# Editing a helical minibinder against an MBG domain

The starting design is a 65-residue minibinder that lays two helices and their connecting loop against an MBG domain-containing protein from a Clostridiales bacterium. However plausible they look, all structures and binding effects here are computed, not measured.

Target sequence: MEITITAGDGEQTYNGNALTNTEVTVTSGELLEGDELVATATGSATNVADTAEGNNPIAAGYKIMHGDTDVTENYVITAEAGTLTINPVEIELTADSATKEYDGTALTKNTYKITKGAFVGEEGLASVTVEGSQTVVGKSANTITGHTLKENTEAENYTIAYKQENWK

Starting binder: DSKFVEKAIDEIIKLLEEYMKKMKKYPGSPKYVKNLRAIYARKIRRVFKRMIAKMKKELKKKKKQ

Computed backbone of the complex, before any changes:
């Protein structure tokens, strides 16, 4: 009997926790009545960088059992690994349209807010560079020009986009 | 009989749509993009392999006639 056994796939957005899928199923061919696959997959992915084709292998020593009898030799088995995918967290940074009382200096308030997504745990930005100046009374045209991440924050786990707040 | 071919084509279309959505959504690192291509190529190859295996079974049944 020719069969293919396949380790499960998995997908999640980065959240700091490991993604696993230990399930193994028969994906081509059939088991005879009363026969049972005994197999497990062993892959684990936490970071986006752990995403790779076939990163969830089937453990050696898989068997086909009929009750307590090992009947694996009745089968020609092709084993296929599964794939665990970790997608980046989408983060949007929006430059604030800052307003402050005029005090004889340019009304340049270089702040921002996160308007989409969230960093996981204690991860985050170390710095954000915002440039701008007042363009009308009480308003500024602020632009985010760059950022840095904390040392504990892996850049590949995040997709960071810059937005400007519209004053319309 | 031909329904398994139609199901395989539908699955491939769905995989390509998922791939395109991710490529638009995550303009991420070159490494992530490379891995994503390899993952979807493998998924599509698996669909083709299963479809070909079923076609071979159908041809074998017809030879017995």
């Amino acid at each position: 009997m020719e069969i293919t056994i396949t380790a499960g796939d998995g997908e999640q957005t980065y959240n700091g926790n490991a993604l696993t899928n230990t399930e193994v199923t028969v994906t081509s061919g059939e088991l005879l009545e009363g026969d049972e696959l005994v197999a497990t997959a062993t892959g684990s992915a936490t970071n986006v960088a752990d995403t790779a084709e076939g990163n969830n292998p089937i453990a050696a020593g898989y068997k086909i059992m009929h009750g307590d009898t090992d009947v694996t030799e009745n089968y020609v088995i092709t084993a296929e690994a599964g794939t665990l995918t970790i997608n980046p967290v989408e983060i949007e940074l929006t430059a604030d349209s800052a307003t402050k009382e005029y005090d004889g200096t340019a009304l340049t308030k270089n702040t921002y807010k996160i308007t989409k997504g969230a960093f996981v745990g204690e991860e985050g930005l170390a710095s954000v560079t915002v440039e701008g100046s007042q363009t009308v009374v009480g308003k500024s045209a602020n632009t985010i020009t760059g950022h840095t991440l904390k040392e504990n924050t892996e850049a590949e786990n995040y997709t960071i986009a810059y937005k400007q707040e519209n004053w319309k | 009989d031909s329904k398994f071919v139609e199901k395989a084509i539908d699955e491939i279309i769905k995989l390509l749509e998922e791939y395109m959505k991710k490529m638009k959504k995550y303009p991420g690192s070159p490494k992530y993009v490379k891995n994503l291509r390899a993952i979807y190529a493998r998924k599509i190859r698996r669909v083709f392999k299963r479809m070909i295996a079923k076609m071979k079974k159908e041809l074998k049944k017809k030879k017995k006639q």

Helix 1 pairs Lys22 and Lys25 with target Glu11 and Glu90, and rests Tyr26 near target Pro88. The loop passes target Glu156 and Thr159. Helix 2 sets Tyr32 against target Val48 and Pro88 and Ile39 against target Ala52, Glu53 and Thr83, while its basic side chains meet target Glu53, Asp9 and Glu80.

Each mutant is made from, and compared with, the best binder so far, called the parent sequence. Residues belong to the binder unless marked as the target's.

## Helix 2 and the loop leading into it

Model output for Asn35Lys: improved binding to the target. Asn35 hydrogen-bonds to the backbone of target Thr51. Lysine keeps that bond, lies against the same residue and also reaches the backbone of target Ala49, so its length probably helps it find exposed carbonyls. Several contacts elsewhere shift too, and Lys35 is carried forward.

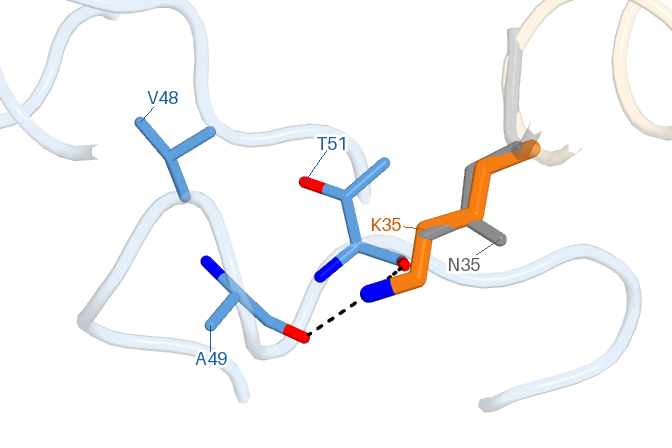
Asn35Lys, with the old side chain in gray, the new one in orange, and target Val48, Ala49 and Thr51 in blue. Here and below, any dashes link polar atoms that lie close in one sampled model; the text follows the consensus of the predictions, so the two can differ.

Predicted effect on affinity, Ala38Pro: beneficial. Alanine rests on target Glu53, whereas proline only grazes it, so the gain seems indirect. Gly28 and Ser29 acquire hydrogen bonds to target Thr159, suggesting that proline adjusts the helix in a way that seats the loop better. Pro38 joins the parent sequence.

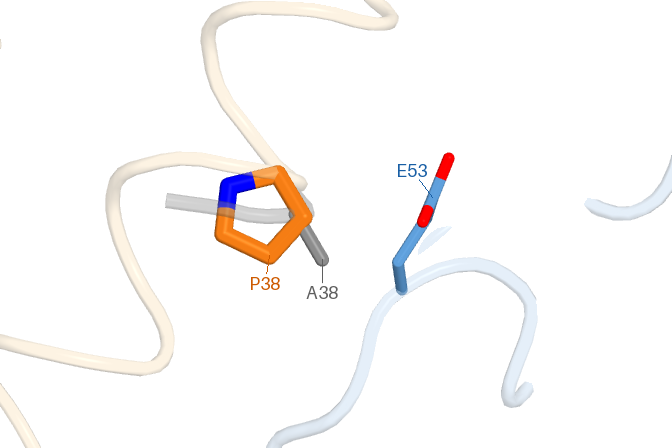
Ala38Pro beside target Glu53.

The Ser29Asn mutant should bind the target less avidly than the parent sequence. Serine's hydrogen bond to target Thr159 gives way to one with the backbone of target Glu156. Gly28 also lets go of target Thr159, and Tyr26 of target Glu90, so the longer side chain may displace the loop.

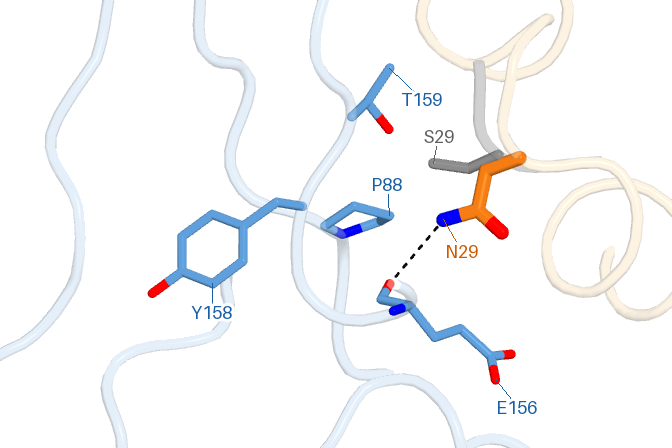
Ser29Asn with target Pro88, Glu156, Tyr158 and Thr159.

After Gly28Asn + Ile39Thr, the computed affinity is lower. Position 28 trades its bond to target Thr159 for one to the backbone of target Ile160. The smaller, more polar Thr39 only skims the surface that isoleucine covers, and Lys43 loses its salt bridge to target Asp9. Poorer packing is a plausible cause, though the two edits cannot be separated.

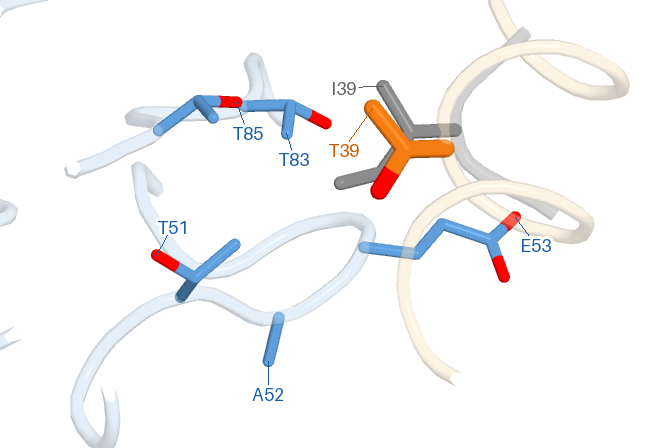
Ile39Thr with target Ala52, Glu53, Thr83 and Thr85.

The Tyr32Arg + Arg42Leu mutant's engagement with the target is predicted to fade sharply. No reliable bound arrangement emerges, so only the old contacts can be read. Tyr32 lies across target Val48, Thr85, Asn87 and Pro88 and hydrogen-bonds to that asparagine, while Arg42 pairs with target Glu53. Losing the ring, the salt bridge or both could be responsible.

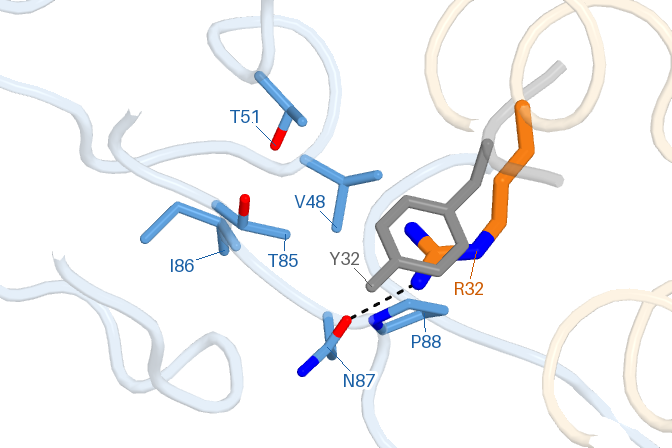
Tyr32Arg with target Val48, Thr85, Asn87 and Pro88.

## The target's acidic side chains

Model output for Lys25Arg + Arg42Lys: stronger binding. Position 25 keeps its packing and salt bridge with target Glu90. Position 42 keeps both with target Glu53, plus a hydrogen bond to the backbone of target Ala81. These unchanged contacts do not explain the gain, and both edits go forward together.

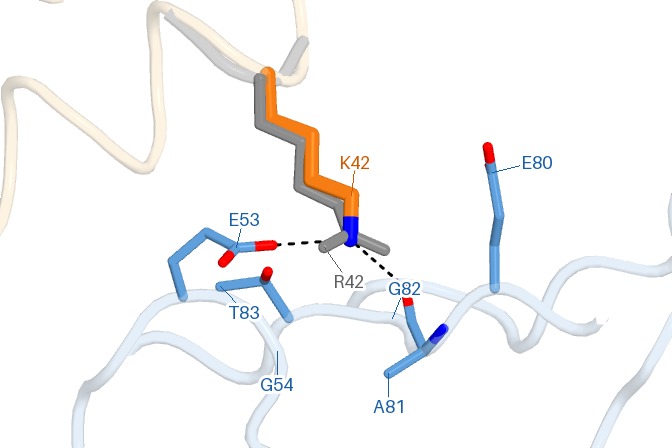
Arg42Lys with target Glu53, Glu80, Ala81 and Thr83.

Effect on affinity, Glu18Gln: none expected. Glu18 in helix 1 sits near the like charge of target Glu11, and glutamine removes that charge without forming a lasting contact. The repulsion is presumably minor, and the parent sequence keeps Glu18.

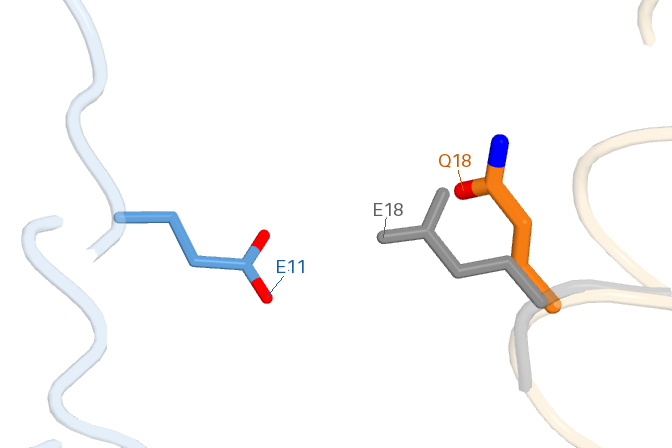
Glu18Gln near target Glu11.

The Lys31Glu mutant is expected to bind about as well as the parent sequence. Lys31 leans on target Glu156 without a salt bridge, and glutamate hardly reaches it. Tolerance of a reversed charge suggests that electrostatics matter little here. The edit is not kept.

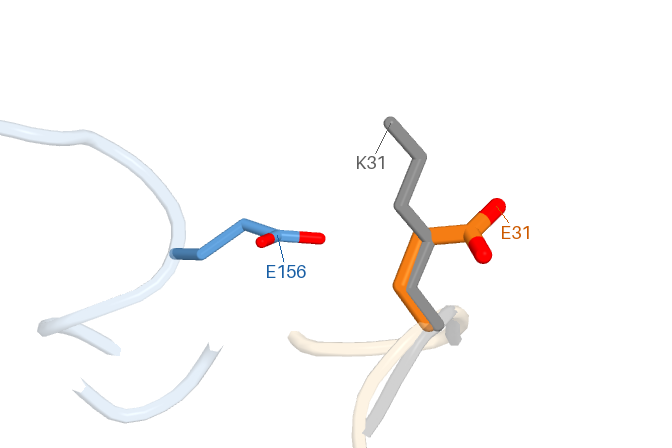
Lys31Glu near target Glu156.

After Lys3Ser + Lys49Arg, the modelled affinity is about the same. Position 3 makes no persistent target contact either way, and both basic residues at 49 pair with target Glu80. Lys42 adds some packing against that glutamate with no evident benefit, and neither edit is retained.

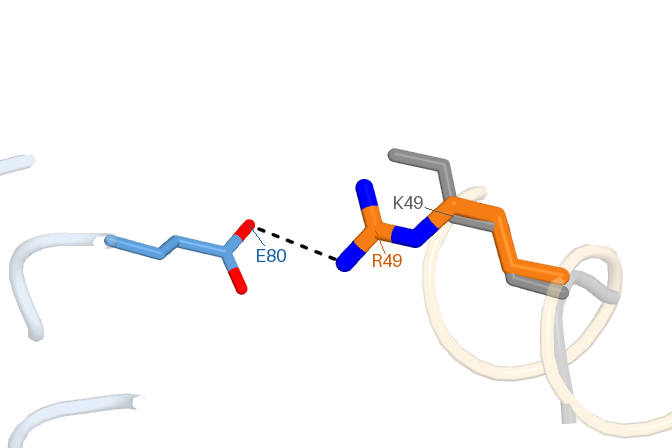
Lys49Arg beside target Glu80.

The Ile39Leu + Arg46Asn mutant's predicted hold on the target weakens greatly. Leucine keeps target Glu53 but loses target Ala52 and Thr83. The short, neutral Asn46 gives up arginine's salt bridge to target Asp9 and its bond to the backbone of target Ala81. Lys43 also parts from target Asp9, and Tyr32 from target Thr85. Both shape and charge may contribute.

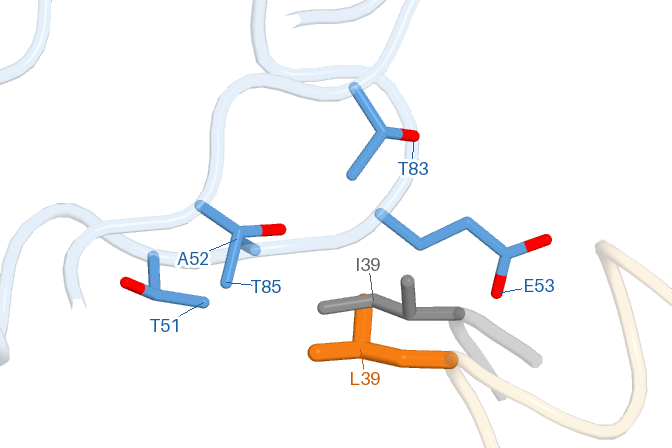
Ile39Leu with target Ala52, Glu53, Thr83 and Thr85.

## Along helix 2

Model output for Lys35Gln + Lys42Ala: essentially unaltered binding. Gln35 lies against target Thr51 and Ala52 but lacks lysine's hydrogen bonds. Ala42 still touches target Glu53 without the polar contacts, and Gly28 loses its bond to target Thr159. The contacts do not explain why so many losses cost so little. Both lysines stay.

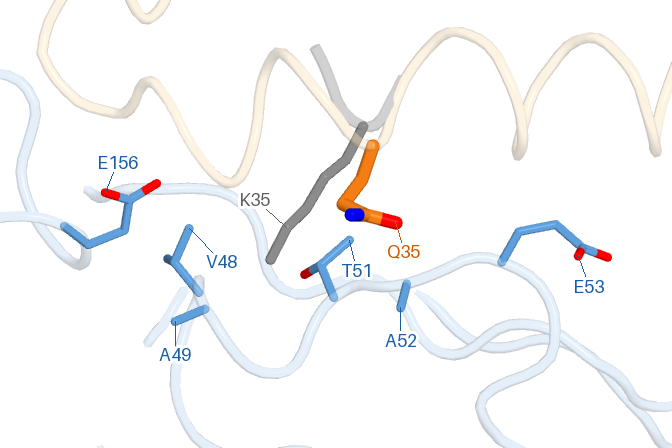
Lys35Gln with target Ala49, Thr51 and Ala52.

Predicted effect on affinity, Lys31Leu + Lys35Gln: detrimental. Leu31 rests on target Glu156 as lysine does, and Gln35 again exchanges hydrogen bonds for packing. Leucine may be a poor neighbour for a carboxylate, or Gln35 may carry a cost that Ala42 offsets in the previous mutant.

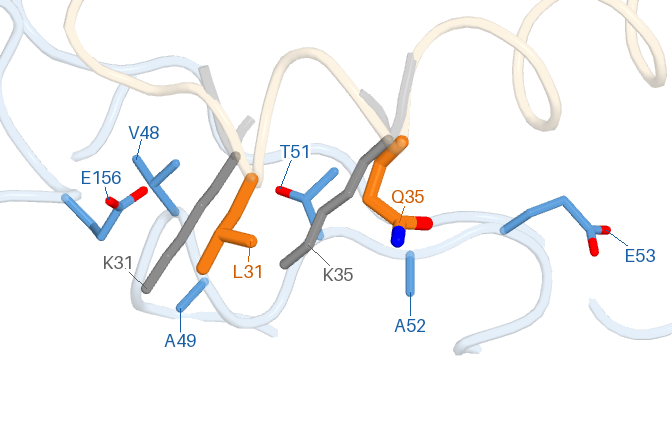
Lys31Leu + Lys35Gln with target Ala49, Thr51, Ala52 and Glu156.

The Pro38Ala + Phe48Ile mutant is expected to bind far less avidly than the parent sequence. Position 38 only brushes target Glu53 in either form, and position 48 has no stable target contact. Tyr32 gains contacts, but both loop bonds to target Thr159 vanish, reversing what Ala38Pro brings. Replacing Phe48 might also disturb the binder's own packing.

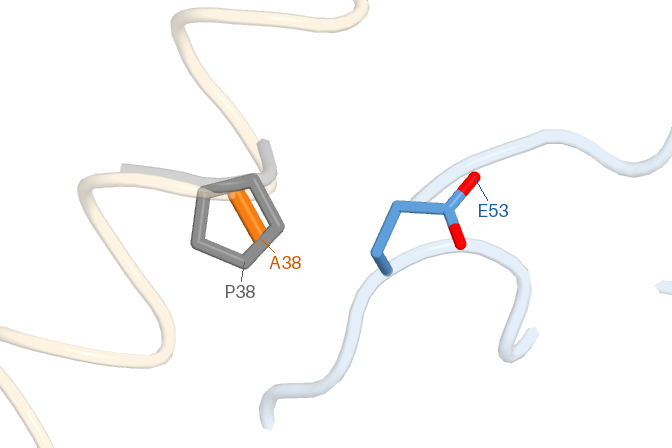
Pro38Ala beside target Glu53.

## The loop and its flanking helices

After Gly28Thr, the predicted affinity is much the same. Glycine bonds to target Thr159 through its backbone, while threonine bonds both to that residue and to the backbone of target Ile160. There seems to be room for a small side chain, but the extra bond brings no clear gain and Gly28 stays.

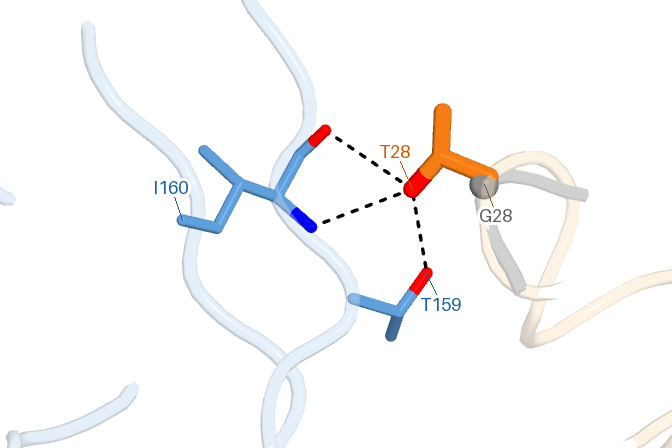
Gly28Thr with target Thr159 and Ile160.

The Tyr32Asp + Pro38Glu mutant's modelled engagement falls steeply, leaving no trustworthy placement on the target. The edits remove the ring that covers target Val48 and Pro88 and put a carboxylate near target Glu53. Two added negative charges probably suit this acidic face poorly. Tyr32 is again implicated, though again not in isolation.

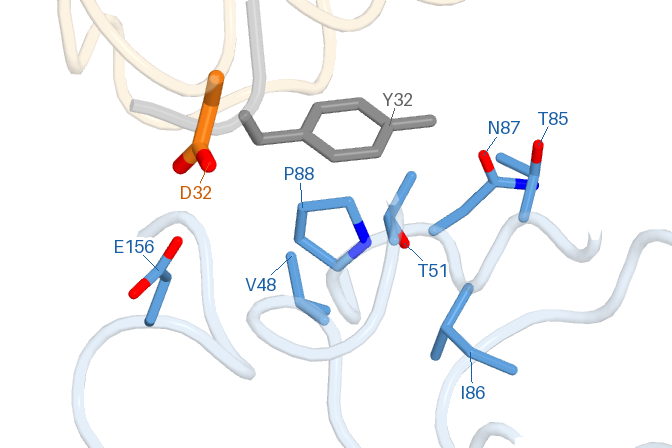
Tyr32Asp, laid onto the earlier design's pose, with target Val48, Thr85, Asn87 and Pro88.

Model output for Arg25Met: impaired binding. Methionine preserves the packing against target Glu90 but cannot form the salt bridge. Since lysine and arginine both make it, this single edit suggests that positive charge matters at the end of helix 1.

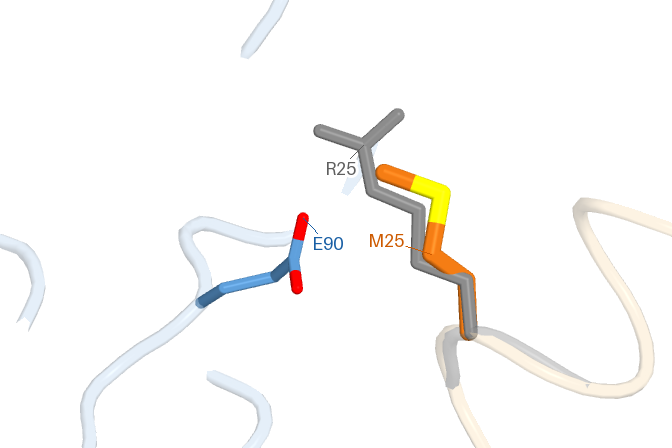
Arg25Met beside target Glu90.

Computed effect on affinity, Gly28Pro: unfavorable. Proline sits against target Thr159, but glycine's backbone hydrogen bond is gone. That bond is also lost without penalty in Lys35Gln + Lys42Ala, so proline's restriction of the loop's shape may be the better explanation.

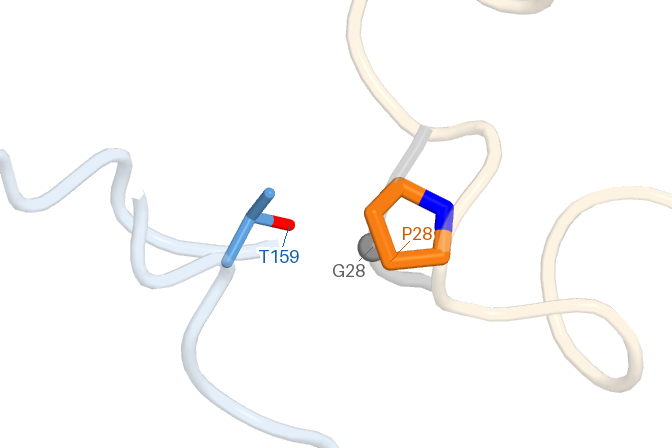
Gly28Pro beside target Thr159.

The Pro27Ala + Leu36Gln mutant is predicted to bind more avidly than the parent sequence. Ala27 gives up a faint contact with target Thr159, while Gln36, unlike leucine, just reaches target Thr51 and Thr85. Tyr26 and Gly28 lose contacts with target Thr159, and Tyr32 with target Thr85. The contacts offer no clear reason for the gain, though a freer loop or a more polar edge might help. Both edits are kept.

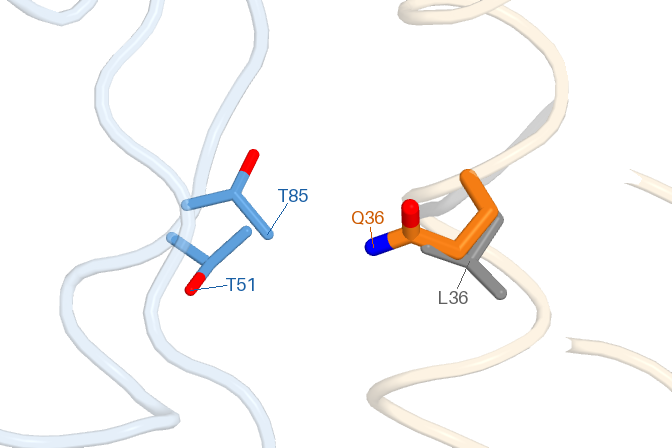
Leu36Gln with target Thr51 and Thr85.

After Val5Ile + Lys49Arg, the expected affinity is about unchanged. Neither residue at position 5 holds a target contact. Arg49 forms a salt bridge to target Glu80 that Lys49 lacks in this parent sequence, but a peripheral ion pair may add little in competition with water. Neither edit is adopted.

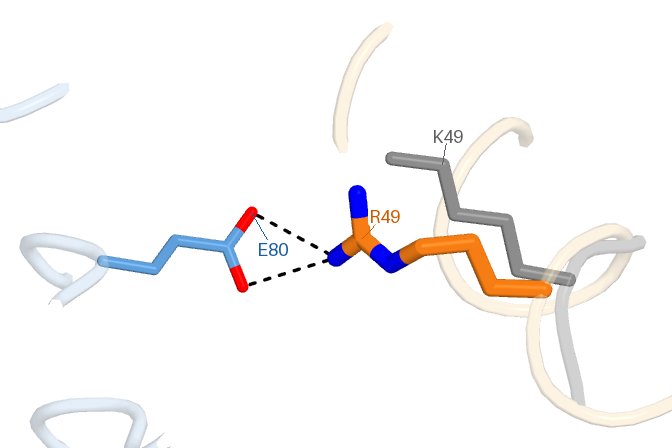
Lys49Arg with target Glu80.

## What this target wants from a binder

The best design carries Lys25Arg + Pro27Ala + Asn35Lys + Leu36Gln + Ala38Pro + Arg42Lys. It is predicted to bind far better than the start, with a confidently modelled interface.

Final binder: DSKFVEKAIDEIIKLLEEYMKKMKRYAGSPKYVKKQRPIYAKKIRRVFKRMIAKMKKELKKKKKQ

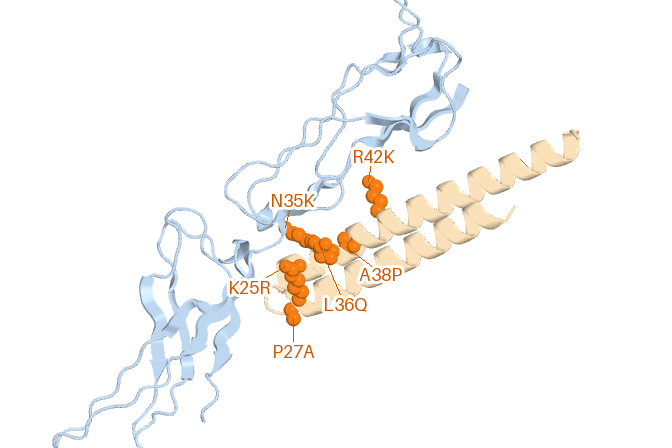
The final complex, with the target in pale blue, the binder in pale orange and the side chains that differ from the start as orange spheres.

The predictions favor a compact nonpolar centre surrounded by positive charge. That means tyrosines at 26 and 32 around target Pro88, with Tyr32 also covering target Val48 and bonding to target Asn87, and isoleucine at 39 over target Glu53 and Thr83. Every mutant altering 32 or 39 fares worse, although each carries a second edit.

Around that centre, they favor basic side chains at 25 for target Glu90 and, on evidence from a paired edit, at 46 for target Asp9 and Glu80. Lysine at 35 suits the backbone of target Ala49 and Thr51. Lys22 and Lys42 pair with target Glu11 and Glu53, but the former is untested and the latter dispensable in one combination. The edits tried at 18 and 49 make little difference.

For shape, the predictions prefer proline at 38, a short hydroxyl side chain at 29 for target Thr159, and glycine or threonine at 28. They argue against proline at 28, asparagine at 29, neutralizing 25 or 46, and replacing the ring at 32 with a charge. An extra hydrogen bond or salt bridge does not by itself mean better predicted binding.